Scientist: The target is the beta subunit of a bacterial aromatic-ring-hydroxylating dioxygenase.

Target sequence: MTANSNATAAWDINASLDKSDVPTPQEDHVDLPDLGTVLGTGALDGNLLLRPEEQYELEQFYYAEAALLDAQRFTQWAELFTDDCVYWMPIRQTRLTGQLDAEFTDRSSMEMAFYDDDKSVLRLRAHKLESAYAWGENPPSRTRRSFTNIRALSRDGDELSTSLNFTFFRGSYDREEDWWVGKRDDVLRRVDGRWRIARRSIFLDQTVILSRNLSHMF

Starting minibinder: NDLIEDLIEEFEELAEDFDERERAEFDRLYDAFIDAYRENRGNRRRLGRIVERYVDAFIDFLRRNRRRR

Backbone model:
């Protein structure tokens, strides 16, 4: 049981004794496109409404992945990927208004990417990062990843397409703080009863590399 | 040492399917890495730099050869 260190200052006995919990009138008038879609009568922009236990499992998978990455266990993390995986992060190009649909490079056209890795390259990057943690940094950098808006998009056999938003903080003792914000689109495959990552596409919202050392995994 | 042994095993597995030209370039990089590792076993900071340098070189090699295929 966790210690309850300052509960008295945050505690409101009236809130705990309010039996009615009478809903206040909803004062947020959000202009939603379709309340029936939002309330689960169908997919919203490619959403697949999973059963609650399956959604819970999906979220726990990603939270565990974030814990591996923040614990610097990169070789264990790399084993979450299938042997035929693709790990891809395109180069973001700044475009004028009216050209926004060409904002990211296209993998199929052989344009350059920050990452375009198979499992073997991913394992090598994982080894590099664990070696840097073990022998390089003193003191080691701190990281914290937050994954939100975890959605299933579609299902195809034993594969599930998903999307999530991320923020990623890295602080170094002698360096400026680094922040990255973006989204990830994954294809997960069920292998021996567990989720594995068959494809990851990473889309940063920054058009400029905020850190001169892009030795991070997303 | 377990980190280096695992990395060496990974490099050896990568080499199993290279053609003659790919294998010749890989062998030169691999021999250079092994020599650097052996000469610096007792210096953790130098080992970290060696791993970083040679892993980057192997990744570049793999990406170049994948594009040619």
């Amino acid at each position: 049981m966790t210690a309850n260190s300052n509960a008295t200052a945050a505690w409101d006995i009236n809130a705990s004794l309010d039996k009615s919990d009478v809903p206040t009138p909803q004062e947020d008038h959000v202009d939603l496109p379709d309340l029936g879609t939002v309330l689960g009568t169908g997919a919203l922009d490619g959403n697949l409404l999973l059963r609650p236990e399956e959604q819970y499992e999906l979220e726990q998978f990603y939270y565990a992945e974030a814990a591996l990455l923040d614990a610097q266990r990169f070789t264990q993390w790399a084993e979450l990927f299938t042997d035929d995986c693709v790990y891809w992060m395109p180069i973001r190009q700044t475009r004028l208004t009216g050209q926004l649909d060409a904002e990211f490079t296209d993998r199929s056209s052989m344009e350059m990417a920050f990452y375009d890795d198979d499992k073997s390259v991913l394992r090598l990057r994982a080894h590099k990062l664990e070696s840097a943690y073990a022998w390089g940094e003193n003191p080691p950098s701190r990281t914290r990843r937050s994954f939100t808006n975890i959605r299933a998009l579609s299902r195809d056999g034993d594969e599930l397409s998903t999307s999530l938003n991320f923020t990623f903080f890295r602080g170094s003792y002698d360096r400026e703080e680094d922040w990255w914000v973006g989204k990830r689109d994954d294809v997960l495959r069920r292998v021996d009863g567990r989720w594995r990552i068959a494809r990851r596409s990473i889309f940063l919202d920054q058009t400029v590399i905020l850190s001169r050392n892009l030795s991070h995994m997303f | 040492n377990d980190l280096i042994e695992d990395l060496i095993e990974e490099f050896e597995e990568l080499a199993e399917d290279f053609d003659e030209r790919e294998r010749a370039e890989f062998d030169r990089l691999y021999d250079a890495f092994i020599d650097a590792y052996r000469e610096n076993r007792g210096n953790r900071r130098r080992l970290g730099r060696i791993v970083e340098r040679y892993v980057d070189a192997f990744i570049d090699f793999l990406r170049r050869n994948r594009r040619r295929r």

Every structure and outcome here comes from a prediction model, so real binding may differ.

The first candidate makes the binder mutations E52T, D56S and R66F. What do the original residues touch?

Colleague: All lie in the binder's third helix. Glu52 rests against target Lys128, Asp56 forms a salt bridge with that lysine, and Arg66 forms one with target Asp118. The candidate greatly underperforms the starting design in silico, and the model cannot place it reliably. Removing charged partners for both target residues may be the cause, though the individual effects can't be separated. The starting design remains our template.

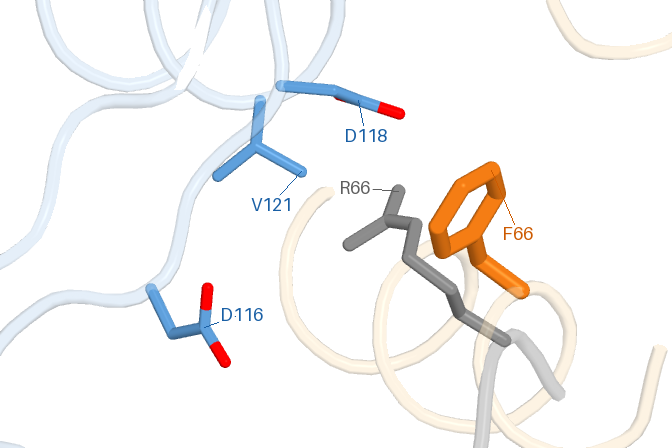
R66F overlaid on the template's pose near target Asp116, Asp118 and Val121, with the old side chain gray, the new one orange and target residues blue. Here and below, any dashes link polar atoms that lie close in one sampled model; a bond that most other predictions lack is treated as absent in the text.

Scientist: What about L62G, further along the same helix than Asp56?

Colleague: Leu62 lies against target Val121. With glycine there, the binder underperforms in silico. Gly62 makes no lasting contact, and salt bridges appearing elsewhere don't compensate. Glycine probably leaves the valine uncovered and makes the helix more flexible, so Leu62 stays.

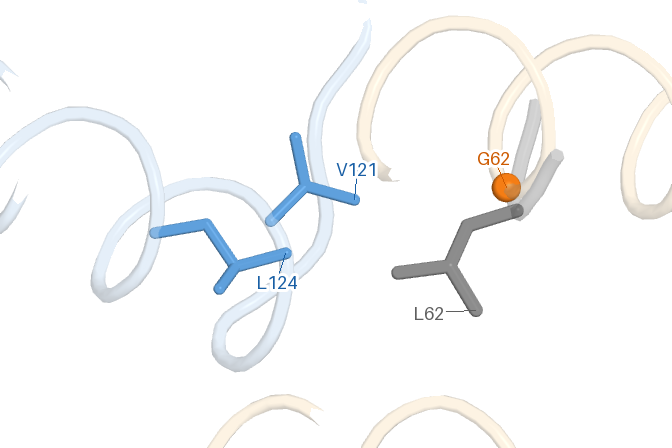
L62G beside target Val121 and Leu124.

Scientist: How do E10Q, L47V and R66E fare together?

Colleague: Glu10, in the binder's first helix, touches target Arg123. Leu47, in the third, meets target Trp135, and Arg66 pairs with target Asp118. This combination underperforms the template in silico. Gln10 still reaches the arginine, but Val47 and Glu66 lose touch with the target. Valine may be too short to reach the tryptophan, and glutamate would be repelled by the aspartate.

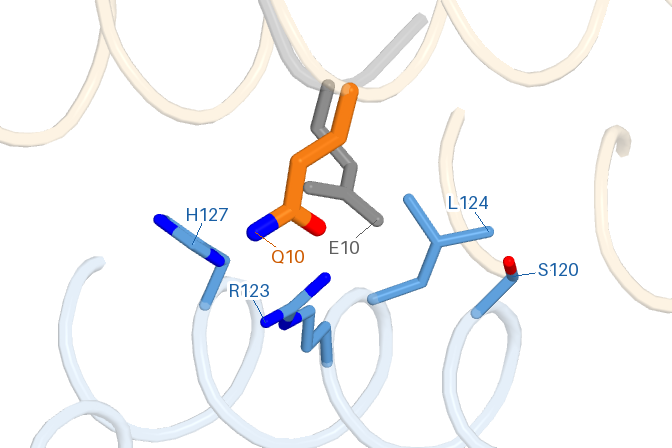
E10Q among target Ser120, Arg123, Leu124 and His127.

Scientist: Next come L14V, V51A and L62F.

Colleague: The binder's Leu14 covers target Ser120 and Leu124, Val51 meets target Ser131, and Leu62 meets target Val121. In silico, the candidate underperforms by a wide margin, with no dependable binding geometry. Shrinking two side chains while enlarging another plausibly spoils the fit between the helices, although no single mutation can be blamed.

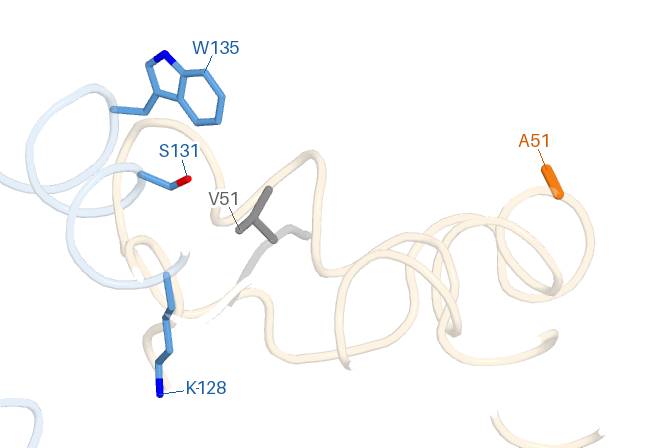
V51A overlaid on the template's pose near target Lys128, Ser131 and Trp135.

Scientist: And E10R alone?

Colleague: That reverses the charge of the glutamate lying against target Arg123. It underperforms in silico. Arg10 now sits close to another positive side chain, so repulsion is a likely explanation. The template is still the starting design.

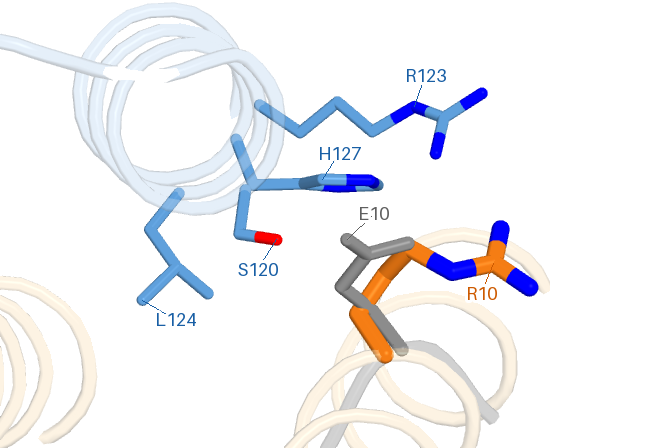
E10R with target Ser120, Arg123, Leu124 and His127.

Scientist: What happens with N1S, E10V and L14I?

Colleague: Asn1 is at the binder's tip, with no persistent target contact. Glu10 touches target Arg123, and Leu14 touches target Ser120 and Leu124. This candidate outperforms the template in silico and replaces it, with all three mutations carried forward.

Ser1 stays free, while Val10 and Ile14 keep their predecessors' partners. The binder's Glu13 gains a salt bridge with target Arg123, its Arg45 reaches target Glu137, and its Arg66 switches from target Asp118 to Asp116. Valine may suit the nonpolar stem of the arginine while Glu13 handles the charge, but the gain belongs to the set.

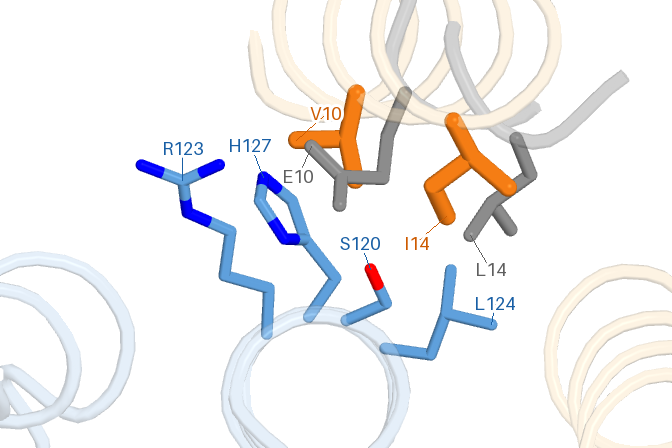
E10V and L14I beside target Ser120, Arg123, Leu124 and His127.

Scientist: On that template, what do L47D, V51I and I59P do?

Colleague: Leu47 contacts target Trp135, Val51 contacts target Ser131, and Ile59 nestles among target Val121, Leu124 and Arg125. The result heavily underperforms in silico, and no trustworthy complex emerges. Proline tends to disrupt a helix, and aspartate puts a charge where leucine met an aromatic ring. Either could be responsible, so this says little about Ile51.

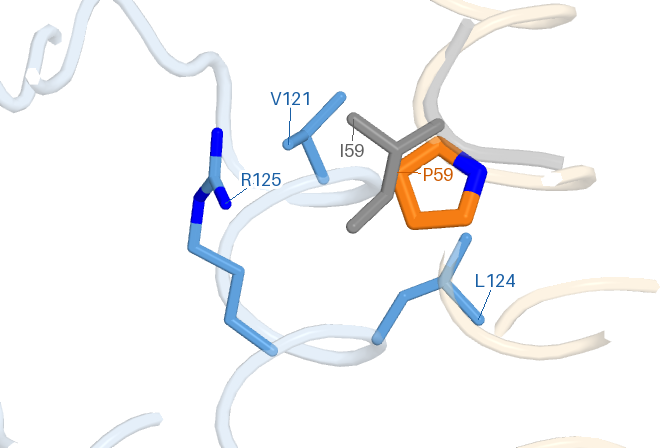
I59P overlaid on the template's pose near target Val121, Leu124 and Arg125.

Scientist: How about S1D, I14L and L47I?

Colleague: Ser1 has no regular partner, Ile14 touches target Ser120 and Leu124, and Leu47 touches target Trp135. Together the mutations underperform in silico. Asp1 only grazes the tryptophan, Ile47 stays against it, and Leu14 keeps the serine but loses Leu124. That loss may matter, yet leucine reached both residues in the starting design, so the contacts give only a partial explanation.

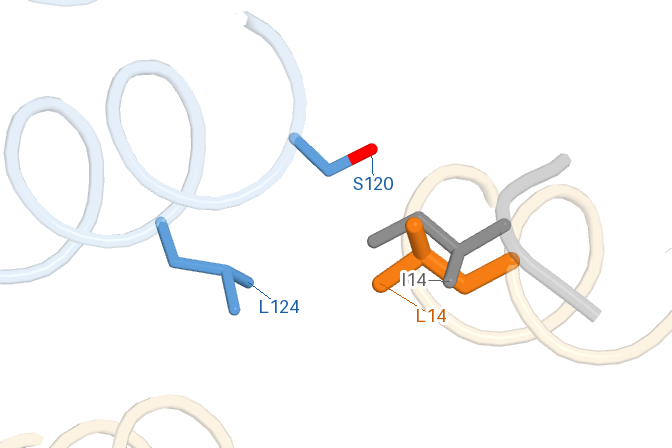
I14L next to target Ser120 and Leu124.

Scientist: Suppose the mutations are V10I and I59F.

Colleague: Val10 leans on target Arg123, and Ile59 on target Val121, Leu124 and Arg125. The pair underperforms badly in silico. Ile10 extends to target Leu124 and His127, and Phe59 retains the old partners. However, the binder's Ile14 loses target Leu124, and its Leu62 loses target Val121. The extra bulk may push neighboring side chains off the surface.

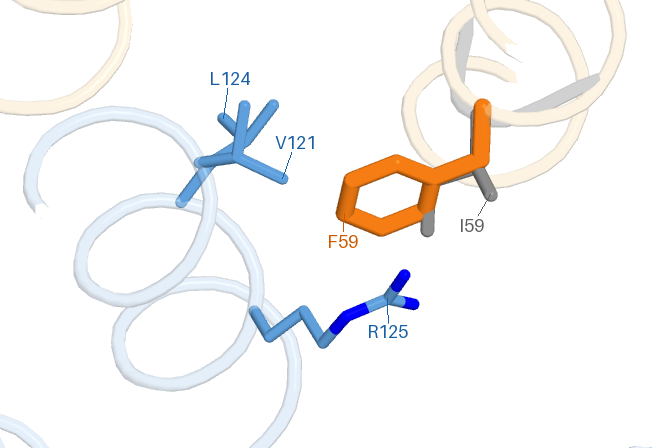
I59F near target Val121, Leu124 and Arg125, with the old binder overlaid on the new pose.

Scientist: What is the prediction for I4W, E52W and V55E?

Colleague: Ile4 sits against target Trp135, Glu52 against target Lys128, and Val55 against both that lysine and target Leu124. Here the binder falls far behind, underperforming in silico without a convincing docked position. Glutamate might pair with the lysine, but it would also bring a charge against the leucine. The added tryptophans could crowd the interface too.

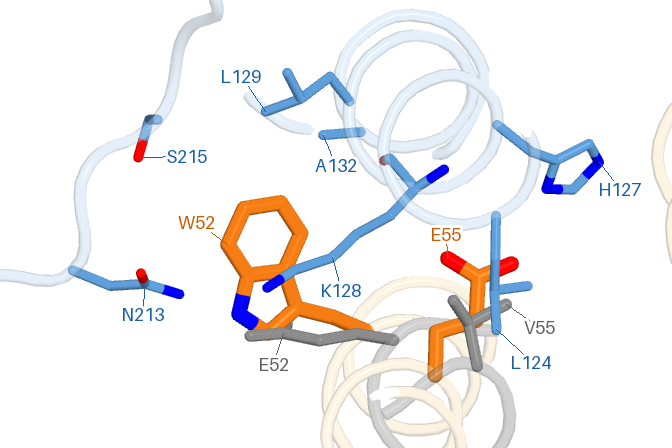
V55E and E52W with target residues including Leu124, His127, Lys128 and Ala132.

Scientist: And I14W by itself?

Colleague: Ile14 spans target Ser120 and Leu124. The tryptophan version underperforms in silico. Trp14 touches the serine and hydrogen-bonds to it, but no longer meets the leucine, and the binder's Arg66 loses its salt bridge with target Asp116. The large ring probably fits this spot less well, despite the hydrogen bond.

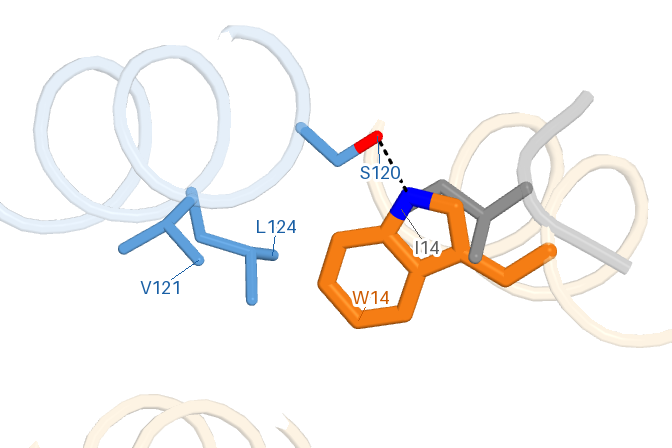
I14W beside target Ser120, Val121 and Leu124.

Scientist: What does V51D do?

Colleague: It replaces the valine resting on target Ser131, and in silico it underperforms sharply. Asp51 hydrogen-bonds to the serine, but the binder's Leu3 and Ile4 both come away from target Trp135. Burying a charge costs favorable interactions with water, which one hydrogen bond is unlikely to repay. A polar target residue evidently need not favor a charged partner.

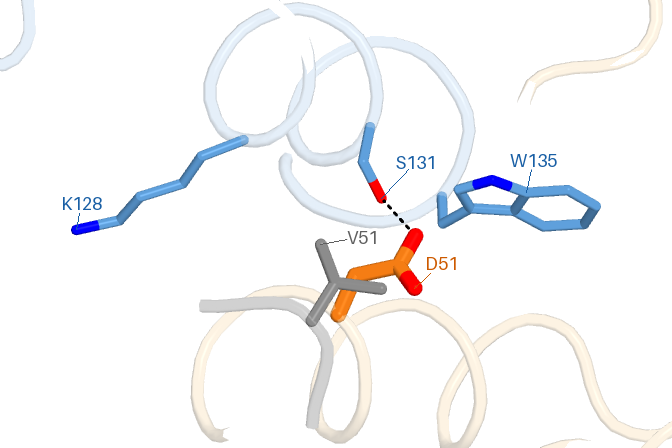
V51D among target Lys128, Ser131 and Trp135.

Scientist: How does R66K compare?

Colleague: In this template, Arg66 forms a salt bridge with target Asp116 and a hydrogen bond to its backbone. The candidate performs about the same in silico. Lys66 preserves the salt bridge, gives up the hydrogen bond and comes near the positive target Arg107. Either basic residue seems adequate here, and the template keeps arginine.

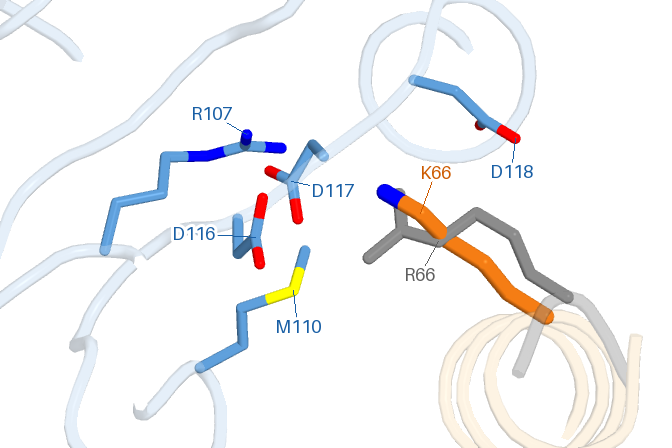
R66K with target Arg107, Met110, Asp116, Asp117 and Asp118.

Scientist: What about the same swap one turn earlier, R63K?

Colleague: Arg63 lies near target Arg125, a like charge. Lysine here outperforms the template in silico and is carried forward. Lys63 is still close to that arginine, but it forms a salt bridge with target Asp117 and a hydrogen bond to the backbone of target Asp116, while the binder's Arg66 lets go of Asp116. Lysine's compact charged tip may fit this acidic patch more easily.

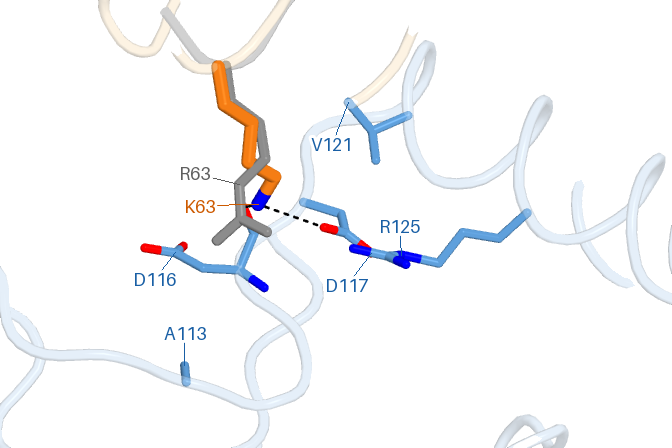
R63K among target Ala113, Asp116, Asp117, Val121 and Arg125.

Scientist: Then take L7Q, R44I and K63S.

Colleague: Leu7 lies against target His127, Arg44 against target Trp135, and Lys63 engages target Asp116 and Asp117. The candidate underperforms severely in silico, and the binder shifts on the target. Gln7 hydrogen-bonds to target His127 and Ser131, and Ile44 still meets the tryptophan, but Ser63 holds no contact. The binder's Ile4 also leaves Trp135, and its Val10 leaves target Arg123. Losing the lysine's anchor and making position 7 polar may both contribute. The template is unchanged.

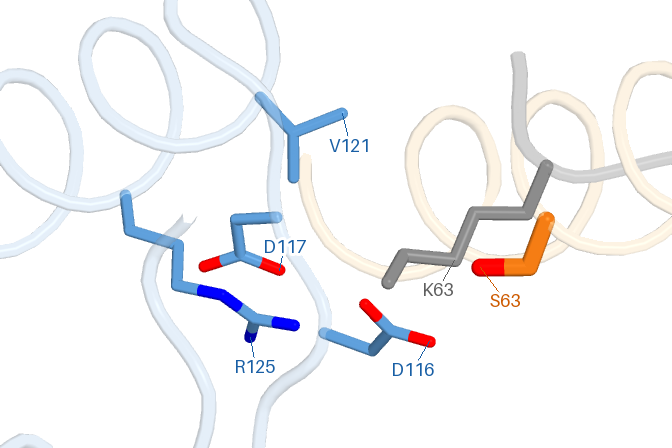
K63S near target Asp116, Asp117, Val121 and Arg125.

Scientist: And R44L with G48A?

Colleague: Both are at the start of the binder's third helix, where Arg44 touches target Trp135 and Gly48 merely brushes it. In silico this pair outperforms the template, so both are kept. Leu44 and Ala48 each sit against the tryptophan, and the binder's Val10 adds a contact with target Leu124. Leucine offers the ring a nonpolar surface, while alanine probably fills a small gap and steadies the helix. Neither is assessed alone.

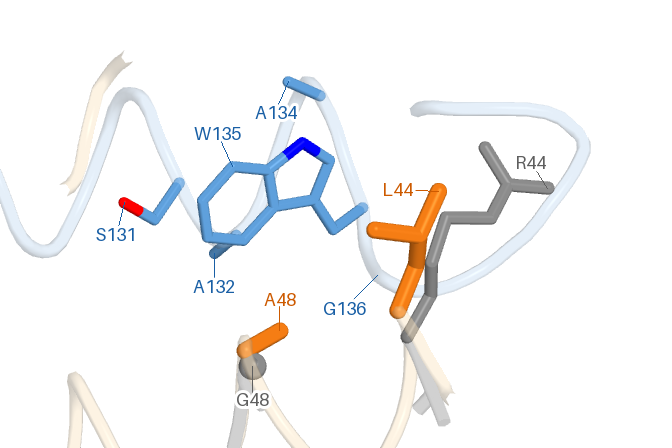
G48A and R44L beside target Ser131, Ala132, Ala134, Trp135 and Gly136.

Scientist: Which design is best overall?

Colleague: That last one, carrying N1S, E10V, L14I, R44L, G48A and R63K. It far outperforms the starting design in silico, and its predicted interface is confident.

Final sequence: SDLIEDLIEVFEEIAEDFDERERAEFDRLYDAFIDAYRENRGNLRRLARIVERYVDAFIDFLKRNRRRR

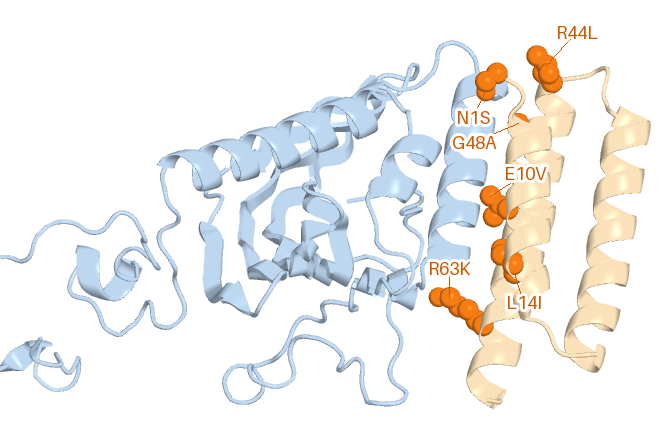
The final complex, with the target pale blue, the binder pale orange and side chains that differ from the start as orange spheres.

Scientist: So what does this target want from a binder?

Colleague: The predictions favor two helices presenting small to medium nonpolar side chains. Binder Leu3, Ile4, Leu44, Leu47 and Ala48 surround target Trp135, with Leu7 against target His127 and Val51 against target Ser131. Binder Val10, Phe11, Ile14, Val55 and Ile59 gather around target Leu124, while Ile59 and Leu62 cover target Val121.

Complementary charges belong along the edges: binder Glu13 for target Arg123, Asp56 for target Lys128, and Lys63 with a basic residue at 66 for the target's aspartates at 116 to 118.

The clearest things to avoid, from single mutations, are arginine at binder position 10, tryptophan at 14, aspartate at 51 and glycine at 62. Grouped mutations also caution against proline in the third helix, extra bulk near target Leu124 and removing the salt bridges. In these predictions, a new hydrogen bond does not make up for disturbed nonpolar packing.